Substitutions in a minibinder against sulfur carrier protein ThiS

The site on ThiS posed a problem of mixed chemistry. Its strands presented small and branched hydrocarbon side chains, which can be covered by other nonpolar groups, while the surrounding loops offered polar side chains and backbone groups that give up water at a cost. A helical binder of 93 residues had to accommodate both. All structures and outcomes here are model-based predictions, and none was tested by experiment.

Target sequence: MELKINQQTKHFNAESLSVQSLLDLEIPHKQNGIAVAINNTVVPKTNWNQHLVHETDEILIISATQGG

Starting binder: DMVKIKILKEILKEIEKLKKKVSTPKDKQLAKTLESLIKLILKEVSEAEELSDDEKEEILDEGNTALTILSKINVDTQPIINLVREFMSAVAN

This is the structural model for those sequences.
Amino acid sequence: MELKINQQTKHFNAESLSVQSLLDLEIPHKQNGIAVAINNTVVPKTNWNQHLVHETDEILIISATQGG
Amino acid sequence: DMVKIKILKEILKEIEKLKKKVSTPKDKQLAKTLESLIKLILKEVSEAEELSDDEKEEILDEGNTALTILSKINVDTQPIINLVREFMSAVAN
């Protein structure tokens, strides 16, 4: 499937991805301080495992800077 | 908690002004996302009588995400940054 993430189109070898599965592919290590917005609406972390992304979604992944 | 809710509502008021100032599609997306995040935090604070330590950690993490969004917007966002930091201080105390 092809997804628009942070204004860039990326290809994934999957027919279906949850928000959590997408994050595991994009940020395979520390995921602290991450917010995900789909079509300008933040998806709460408690919904990441259930919320499926679609090829028509505008996905924004926001990482807080981790360095002090 | 009147103080935390008051600060969050003031942030939303400032975000409405911000949305009128931003011109690029990227900045418009960031401003709308920031609004969605602050509304989520307001809901979380409003639904709890007292915040548990786990809830405080989550809210502070969301506050840091708000600061990150603000840092990416190409207009002066310092008044909103100051309010987010004030809110986070109120949560931590």
């Amino acid at each position: 499937m092809e997804l628009k993430i942070n204004q860039q189109t990326k290809h994934f070898n999957a027919e279906s991805l949850s928000v959590q599965s997408l994050l595991d592919l994009e940020i395979p290590h520390k995921q602290n301080g991450i917010a995900v917005a789909i079509n300008n609406t933040v998806v709460p972390k408690t919904n990441w495992n259930q919320h499926l992304v679609h090829e028509t979604d505008e996905i924004l992944i926001i990482s807080a800077t981790q360095g002090g | 908690d009147m103080v935390k809710i008051k600060i969050l509502k003031e942030i939303l008021k400032e975000i409405e002004k911000l949305k009128k100032k931003v011109s690029t599609p990227k900045d418009k997306q960031l401003a709308k996302t920031l609004e969605s995040l602050i509304k989520l935090i307001l809901k979380e604070v409003s639904e709890a009588e007292e915040l548990s330590d786990d809830e405080k950690e989550e809210i502070l993490d969301e506050g840091n995400t708000a600061l990150t969004i603000l840092s990416k917007i190409n207009v002066d966002t310092q008044p909103i940054i100051n309010l987010v930091r004030e809110f986070m201080s109120a949560v931590a105390n």

In the starting model, binder helix 2 laid Thr33 against target Ala37 and Leu60, Leu37 against target Val42, and Leu40 against target Pro44. Binder Ser36 hydrogen-bonded to the target's Val42 backbone. From helix 3, Thr65, Thr68 and Ile69 gathered around target Ile62, and Asp61 formed a salt bridge with target Lys45. Every substitution was made on the binder, and each variant was compared with the template, the best design up to that point.

Variant 1. For the binder carrying p.Leu40Val + p.Thr68Ser, predicted association was disfavored relative to the template. The shorter Val40 rested on target Val42 instead of Pro44. Ser68, lacking threonine's methyl group, exchanged packing on target Ile62 and Ala64 for a hydrogen bond to the Ser63 backbone. The new polar contact may not have repaid the lost nonpolar cover, though the two substitutions were not separated. The starting design remained the template.

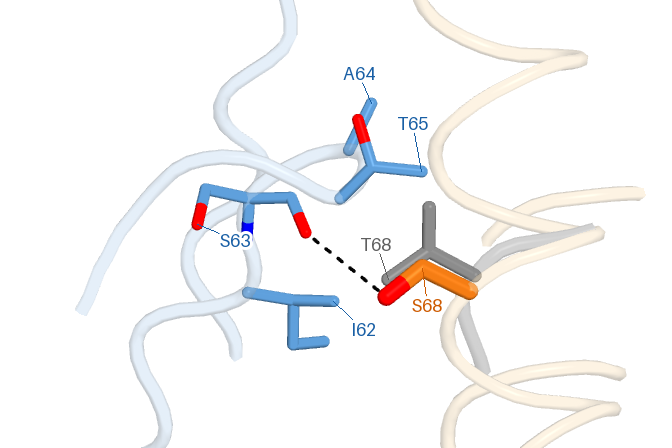
Binder p.Thr68Ser beside target Ile62, Ser63, Ala64 and Thr65, with the old side chain gray, the new one orange and target residues blue. Each close-up shows one of several predicted models, with close polar atoms joined by dashes; only those that persist from model to model count as bonds in the text.

Variant 2. With p.Thr33Val + p.Ile69Leu introduced, the computed affinity rose. Val33 kept the contacts with target Ala37 and Leu60 and added Asn40, to which binder Gln29 now hydrogen-bonded. Leu69 lay on target Ile62, as isoleucine had. Replacing a hydroxyl with a methyl plausibly suited the nonpolar patch beneath position 33, but the gain belonged to the pair. This variant became the template.

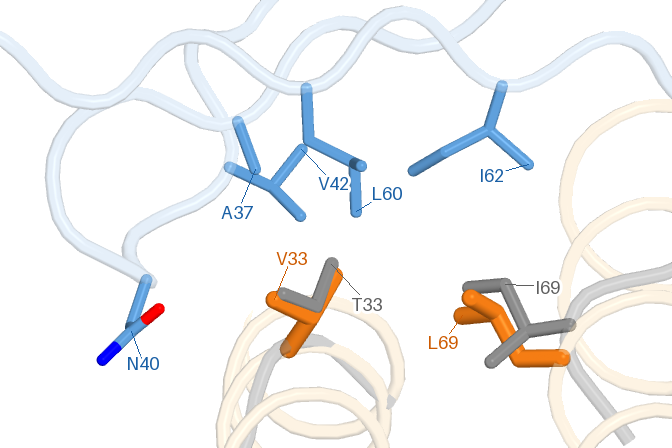
Binder p.Thr33Val + p.Ile69Leu with target Ala37, Asn40, Val42, Leu60 and Ile62.

Variant 3. Given p.Leu69Phe, the binder was expected to bind far worse. The ring reached beyond target Ile62 to Ala35, Ala37, Val42 and Leu60, but the binder shifted. Despite new contacts from Gln29 and Lys72, it lost the Ser36 hydrogen bond, the packing of Leu40 on target Pro44 and that of Thr65 on target Ile62. The ring apparently acted as a wedge, gaining contacts at its neighbors' expense. Leu69 was retained.

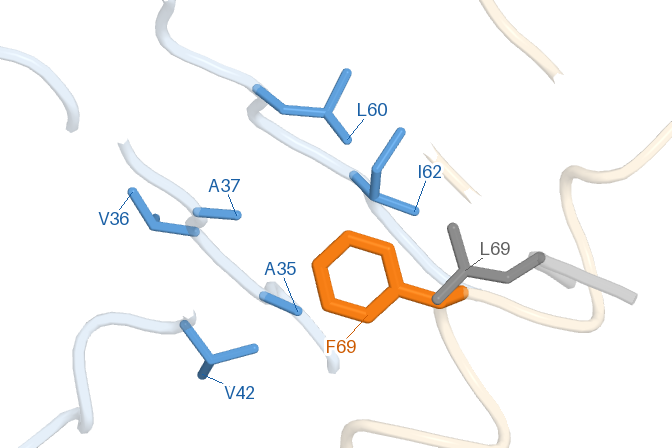
Binder p.Leu69Phe among target Ala35, Val36, Ala37, Val42, Leu60 and Ile62.

Variant 4. As for p.Ser36Leu + p.Leu69Arg, the modelled binding was much looser. No reliable arrangement of the complex emerged, so new contacts could not be read. Leucine could not supply the hydroxyl of Ser36, which had sat against target Thr41 and bonded to the Val42 backbone, and arginine would bring bulk and charge toward target Ile62. Either might have been enough, and neither was kept.

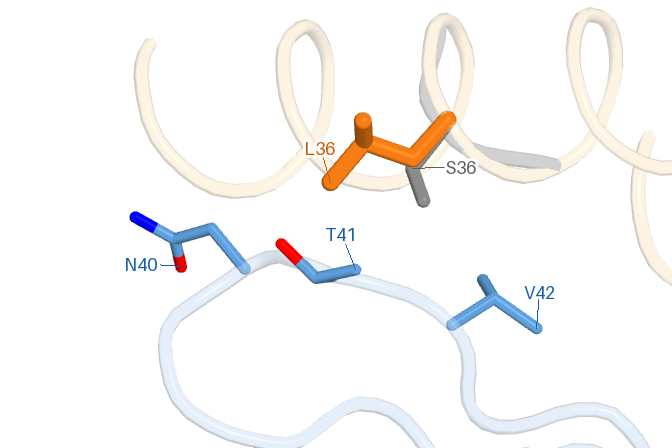
Binder p.Ser36Leu, laid onto the earlier design's pose, with target Asn40, Thr41 and Val42.

Variant 5. With p.Ser36Thr + p.Asp61Glu, predicted binding came out far weaker than for the template, and the binder's placement was uncertain. Threonine preserved a hydroxyl at position 36, but its extra methyl may have crowded target Thr41 and Val42. Asp61 only grazed target Gly33 and Lys45 in this template, making its lengthening the less obvious cause, although it could not be excluded. The template stood.

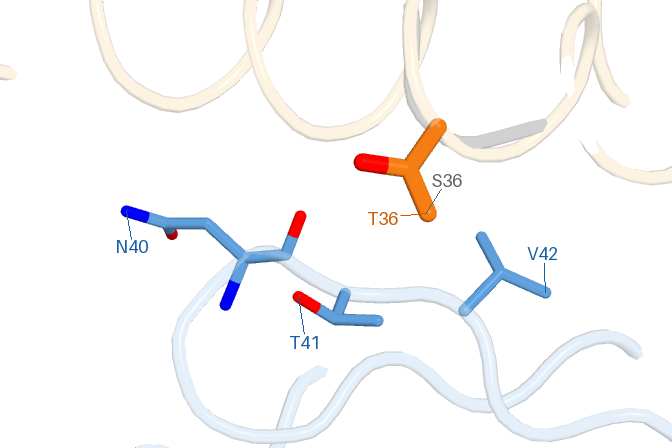
Binder p.Ser36Thr, superposed on the earlier design's pose, near target Asn40, Thr41 and Val42.

Variant 6. For the binder carrying p.Ser36Ala + p.Leu37Val, computed association was strongly disfavored. The model gave no trustworthy binding position. Alanine removed the hydroxyl that had bonded to the target backbone, and valine shortened the side chain that had covered target Val42. The pair may thus have loosened both the polar and the nonpolar hold on one loop residue. It was discarded.

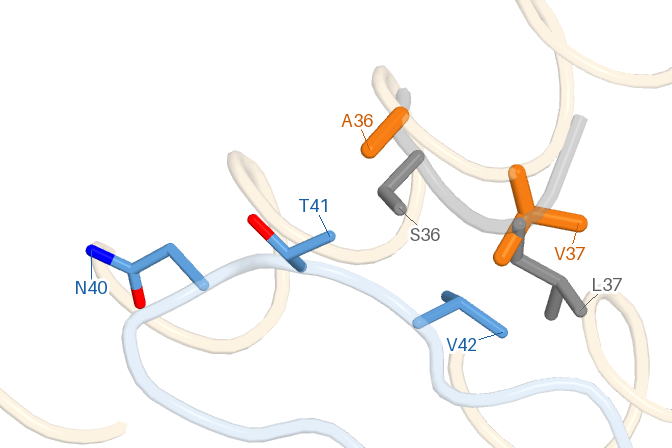
Binder p.Ser36Ala + p.Leu37Val beside target Asn40, Thr41 and Val42.

Variant 7. With p.Glu58Gln + p.Asp61Thr introduced, the predicted affinity held steady. Both binder carboxylates had only brushed target Lys45. Gln58 made no lasting target contact, Thr61 settled against target Gly33, and binder Gln29 lost its hydrogen bond to target Asn40. Removing both charges at no evident cost suggested that attraction to the lysine contributed little. The template was unchanged.

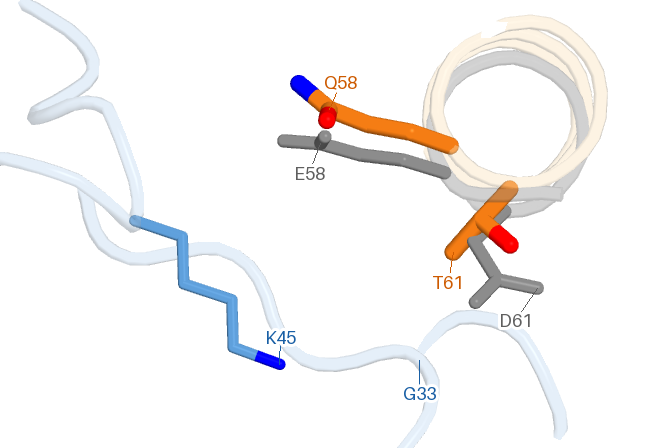
Binder p.Glu58Gln + p.Asp61Thr with target Gly33 and Lys45.

Variant 8. Given p.Asp61Gly + p.Leu69Gly, the binder was expected to bind better. The glycines scarcely reached target Gly33 and Ile62, respectively, and the gains appeared elsewhere. Binder Lys26 packed on target Gln7, Leu30 met target Ile62, and Thr65 hydrogen-bonded to the target's Gly33 backbone, while the bond from Gln29 to target Asn40 was lost. Glycine usually destabilizes a helix, but removing bulk here may have let the binder seat more closely. Both substitutions entered the template, their separate effects unknown.

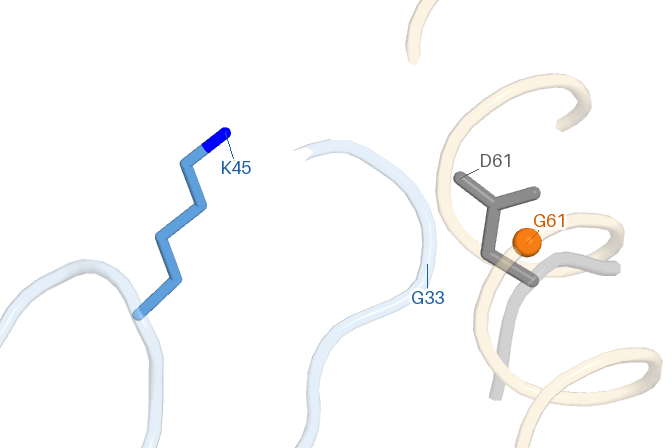
Binder p.Asp61Gly near target Gly33 and Lys45.

Variant 9. As for p.Lys26Ser + p.Ser36Phe, the modelled binding was far looser, with no dependable docked structure. Serine was probably too short to preserve the contact of Lys26 with target Gln7. Phenylalanine put a large ring with no hydroxyl where Ser36 had fitted against target Thr41 and Val42. A clash there was plausible but unproven, and the pair was dropped.

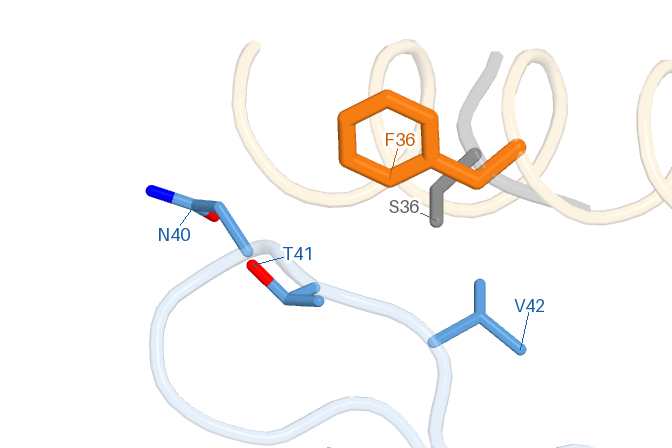
Binder p.Ser36Phe with target Asn40, Thr41 and Val42.

Variant 10. With p.Ser36Asp, predicted binding came out much weaker than for the template. Asp36 still touched target Val42 but lost the backbone hydrogen bond and the contact with Thr41. Binder Lys26 and Lys32 also left target Gln7 and Asn40, although Thr65 gained a bond to the target's Ile34 backbone. This substitution isolated position 36: a carboxylate is larger than a hydroxyl, costlier to dehydrate and unable to donate a hydrogen bond, any of which could explain the loss. Ser36 stayed.

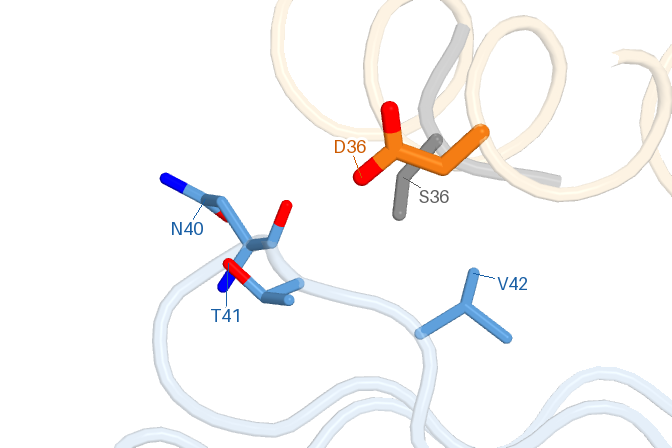
Binder p.Ser36Asp against target Asn40, Thr41 and Val42.

Variant 11. For the binder carrying p.Gly61Ala, computed association was on par with the template. Alanine, like glycine, made only glancing contact with target Gly33. There seemed to be room for a methyl group but nothing for it to gain, so the benefit in variant 8 probably did not require glycine at this position. Gly61 was left in place.

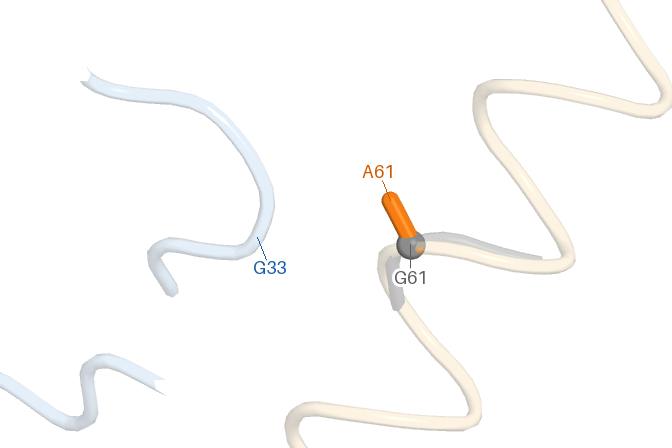
Binder p.Gly61Ala next to target Gly33.

Variant 12. With p.Gln29Leu + p.Val33Gln introduced, the predicted affinity fell sharply, and the complex could not be placed with confidence. Leu29 could not reproduce the hydrogen bond to target Gln7, and Gln33 brought a longer, polar side chain to the patch of target Ala37, Asn40 and Leu60. Each position arguably received the chemistry better suited to the other. Neither substitution was carried forward.

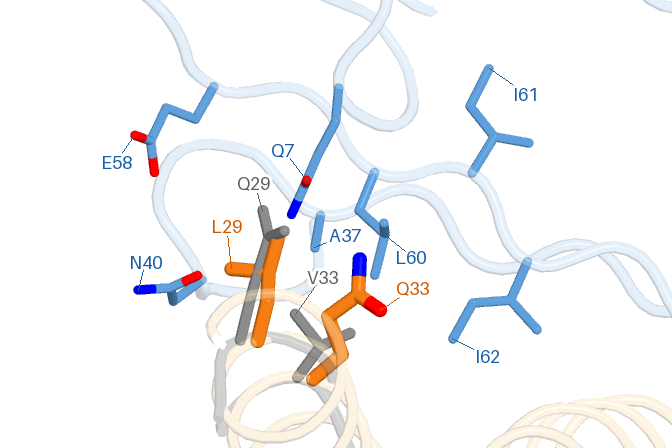
Binder p.Gln29Leu + p.Val33Gln, laid onto the earlier design's pose, with target Gln7, Ala37, Asn40, Glu58, Leu60, Ile61 and Ile62.

Variant 13. Given p.Leu37Trp + p.Thr65Pro, the binder was expected to bind far worse. Trp37 lay on target Val42, whereas Leu37 in this template had touched Ala35. Pro65 lost threonine's hydrogen bond but spread across target Gly33, Ile34, Ala35, Ile62 and Ser63. Meanwhile binder Ser36 lost its packing on target Thr41 and Val42, and Lys26 left target Gln7. The indole may have pried helix 2 away, or proline may have distorted helix 3. The template was retained.

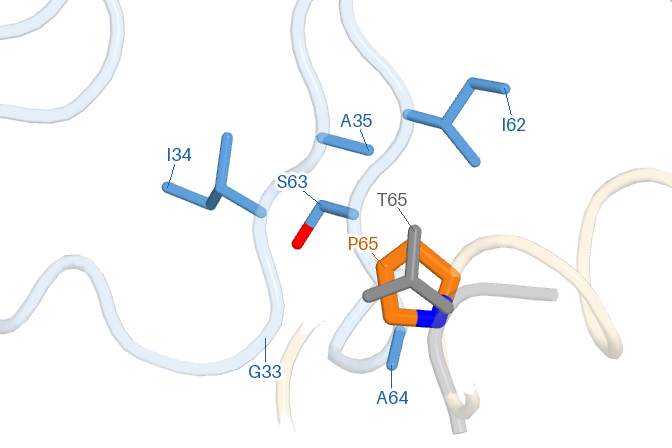
Binder p.Thr65Pro with target Gly33, Ile34, Ala35, Ile62, Ser63 and Ala64.

Variant 14. As for p.Leu40Phe + p.Asn64Gln, the modelled binding was much looser. Phe40 packed on target Pro44 as leucine had, and Gln64 rested on target Ala64, which asparagine had only skimmed. These contacts did not explain so large a loss. Both substitutions were set aside.

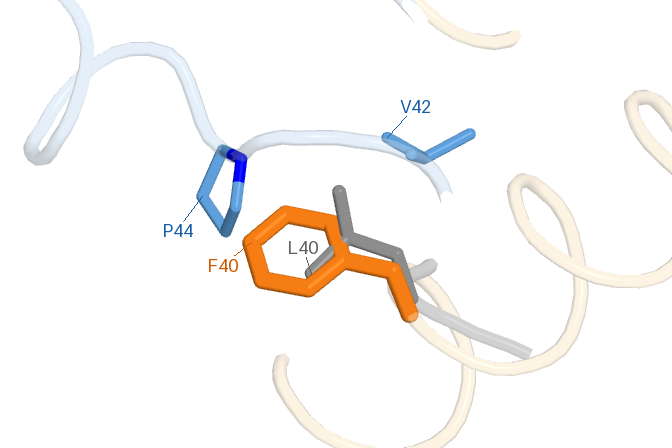
Binder p.Leu40Phe beside target Val42 and Pro44.

Variant 15. With p.Leu37Ile + p.Leu40Gln, predicted binding came out far weaker, and no convincing binding mode was found. Isoleucine moved the side-chain branch closer to the helix backbone, possibly spoiling the fit near target Ala35, while glutamine offered a polar amide to the hydrocarbon ring of target Pro44. Their shares of the loss were unresolved, and both leucines stayed.

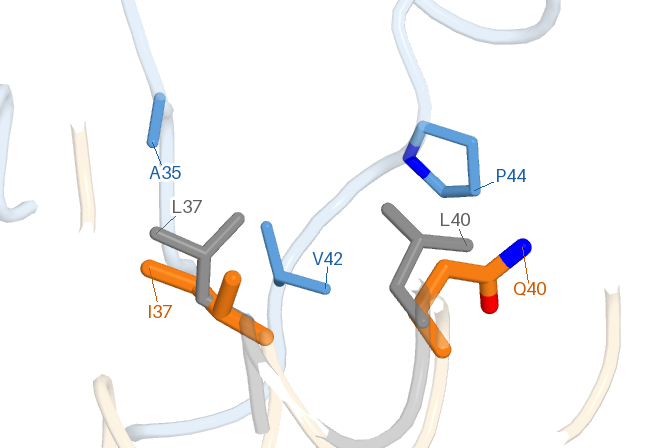
Binder p.Leu37Ile + p.Leu40Gln with target Ala35, Val42 and Pro44.

Variant 16. For the binder carrying p.Thr65Val, computed association was favored over the template. Valine gave up the hydrogen bond to the target's Gly33 backbone, kept the packing on Ala35 and Ile62, and extended it to Gly33 and Ile34. Because the two side chains have nearly the same shape, the result suggested that nonpolar cover was worth more here than a hydroxyl, even a bonded one. Val65 joined the template.

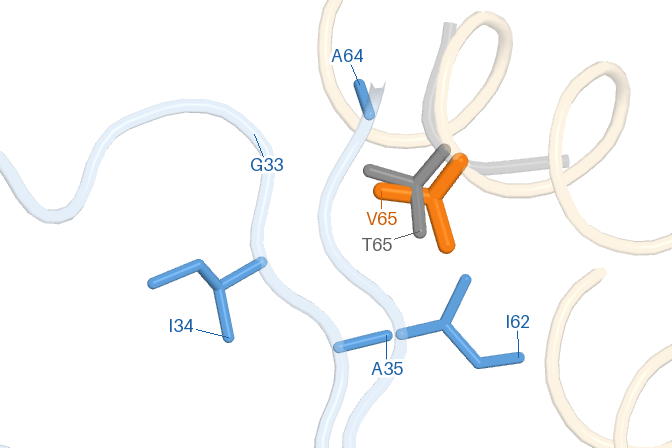
Binder p.Thr65Val among target Gly33, Ile34, Ala35, Ile62 and Ala64.

Variant 17. With p.Asp1Ser + p.Gln29Lys introduced, the predicted affinity rose. Binder position 1 had no stable target contact before or after. Lys29 replaced the hydrogen bond to target Gln7 with a salt bridge to target Glu58, while also approaching the like charge of target Lys4. The salt bridge was the likelier source of the gain, though it was not tested alone. Both substitutions were adopted.

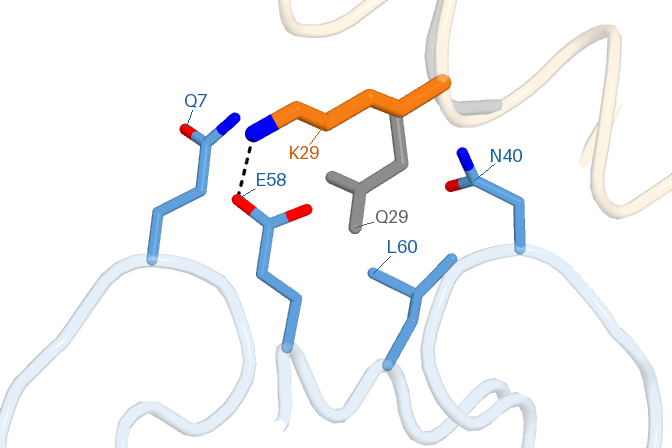
Binder p.Gln29Lys with target Gln7, Asn40, Glu58 and Leu60.

Variant 17 was the best design overall, with a confidently modelled interface and predicted binding far better than at the start. It carried p.Asp1Ser + p.Gln29Lys + p.Thr33Val + p.Asp61Gly + p.Thr65Val + p.Ile69Gly.

Final binder: SMVKIKILKEILKEIEKLKKKVSTPKDKKLAKVLESLIKLILKEVSEAEELSDDEKEEILGEGNVALTGLSKINVDTQPIINLVREFMSAVAN

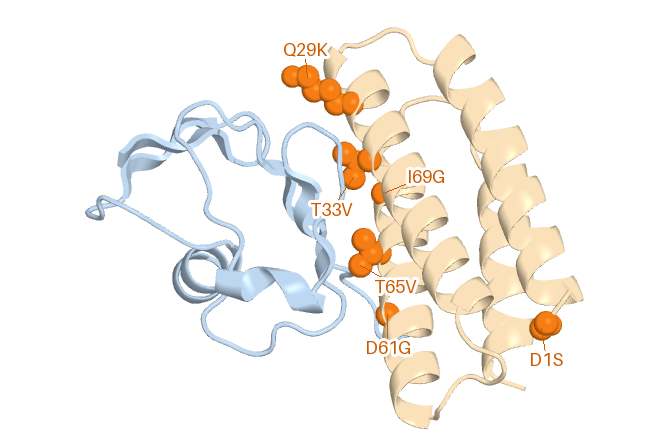
The whole final complex, with the target pale blue, the binder pale orange and the side chains that differ from the start as orange spheres.

The predictions favored compact nonpolar side chains over the target's strands: valine at binder position 65, on target Ala35 and Ile62, and, on less direct evidence, valine at 33, on target Ala37 and Leu60. Along the target loop they favored Ser36, small and hydrogen-bonded to the Val42 backbone, with Leu37 and Leu40 covering target Val42 and Pro44. Every variant that altered one of those three binder residues fared worse, although only aspartate at 36 was tried alone. Binder Thr68 on target Ile62 and Ala64, Lys32 on target Asn40, and Lys29 paired with target Glu58 completed the interface.

Binder position 61 appeared to need no charge, and position 69 no side chain at all. The changes to avoid, by these predictions, were an aromatic ring at 69 and a carboxylate at 36, and more tentatively added bulk at 36 or 37, polar amides at 33 or 40, and proline at 65. Broader contact from one residue was not favored when it came with the loss of its neighbors' fit.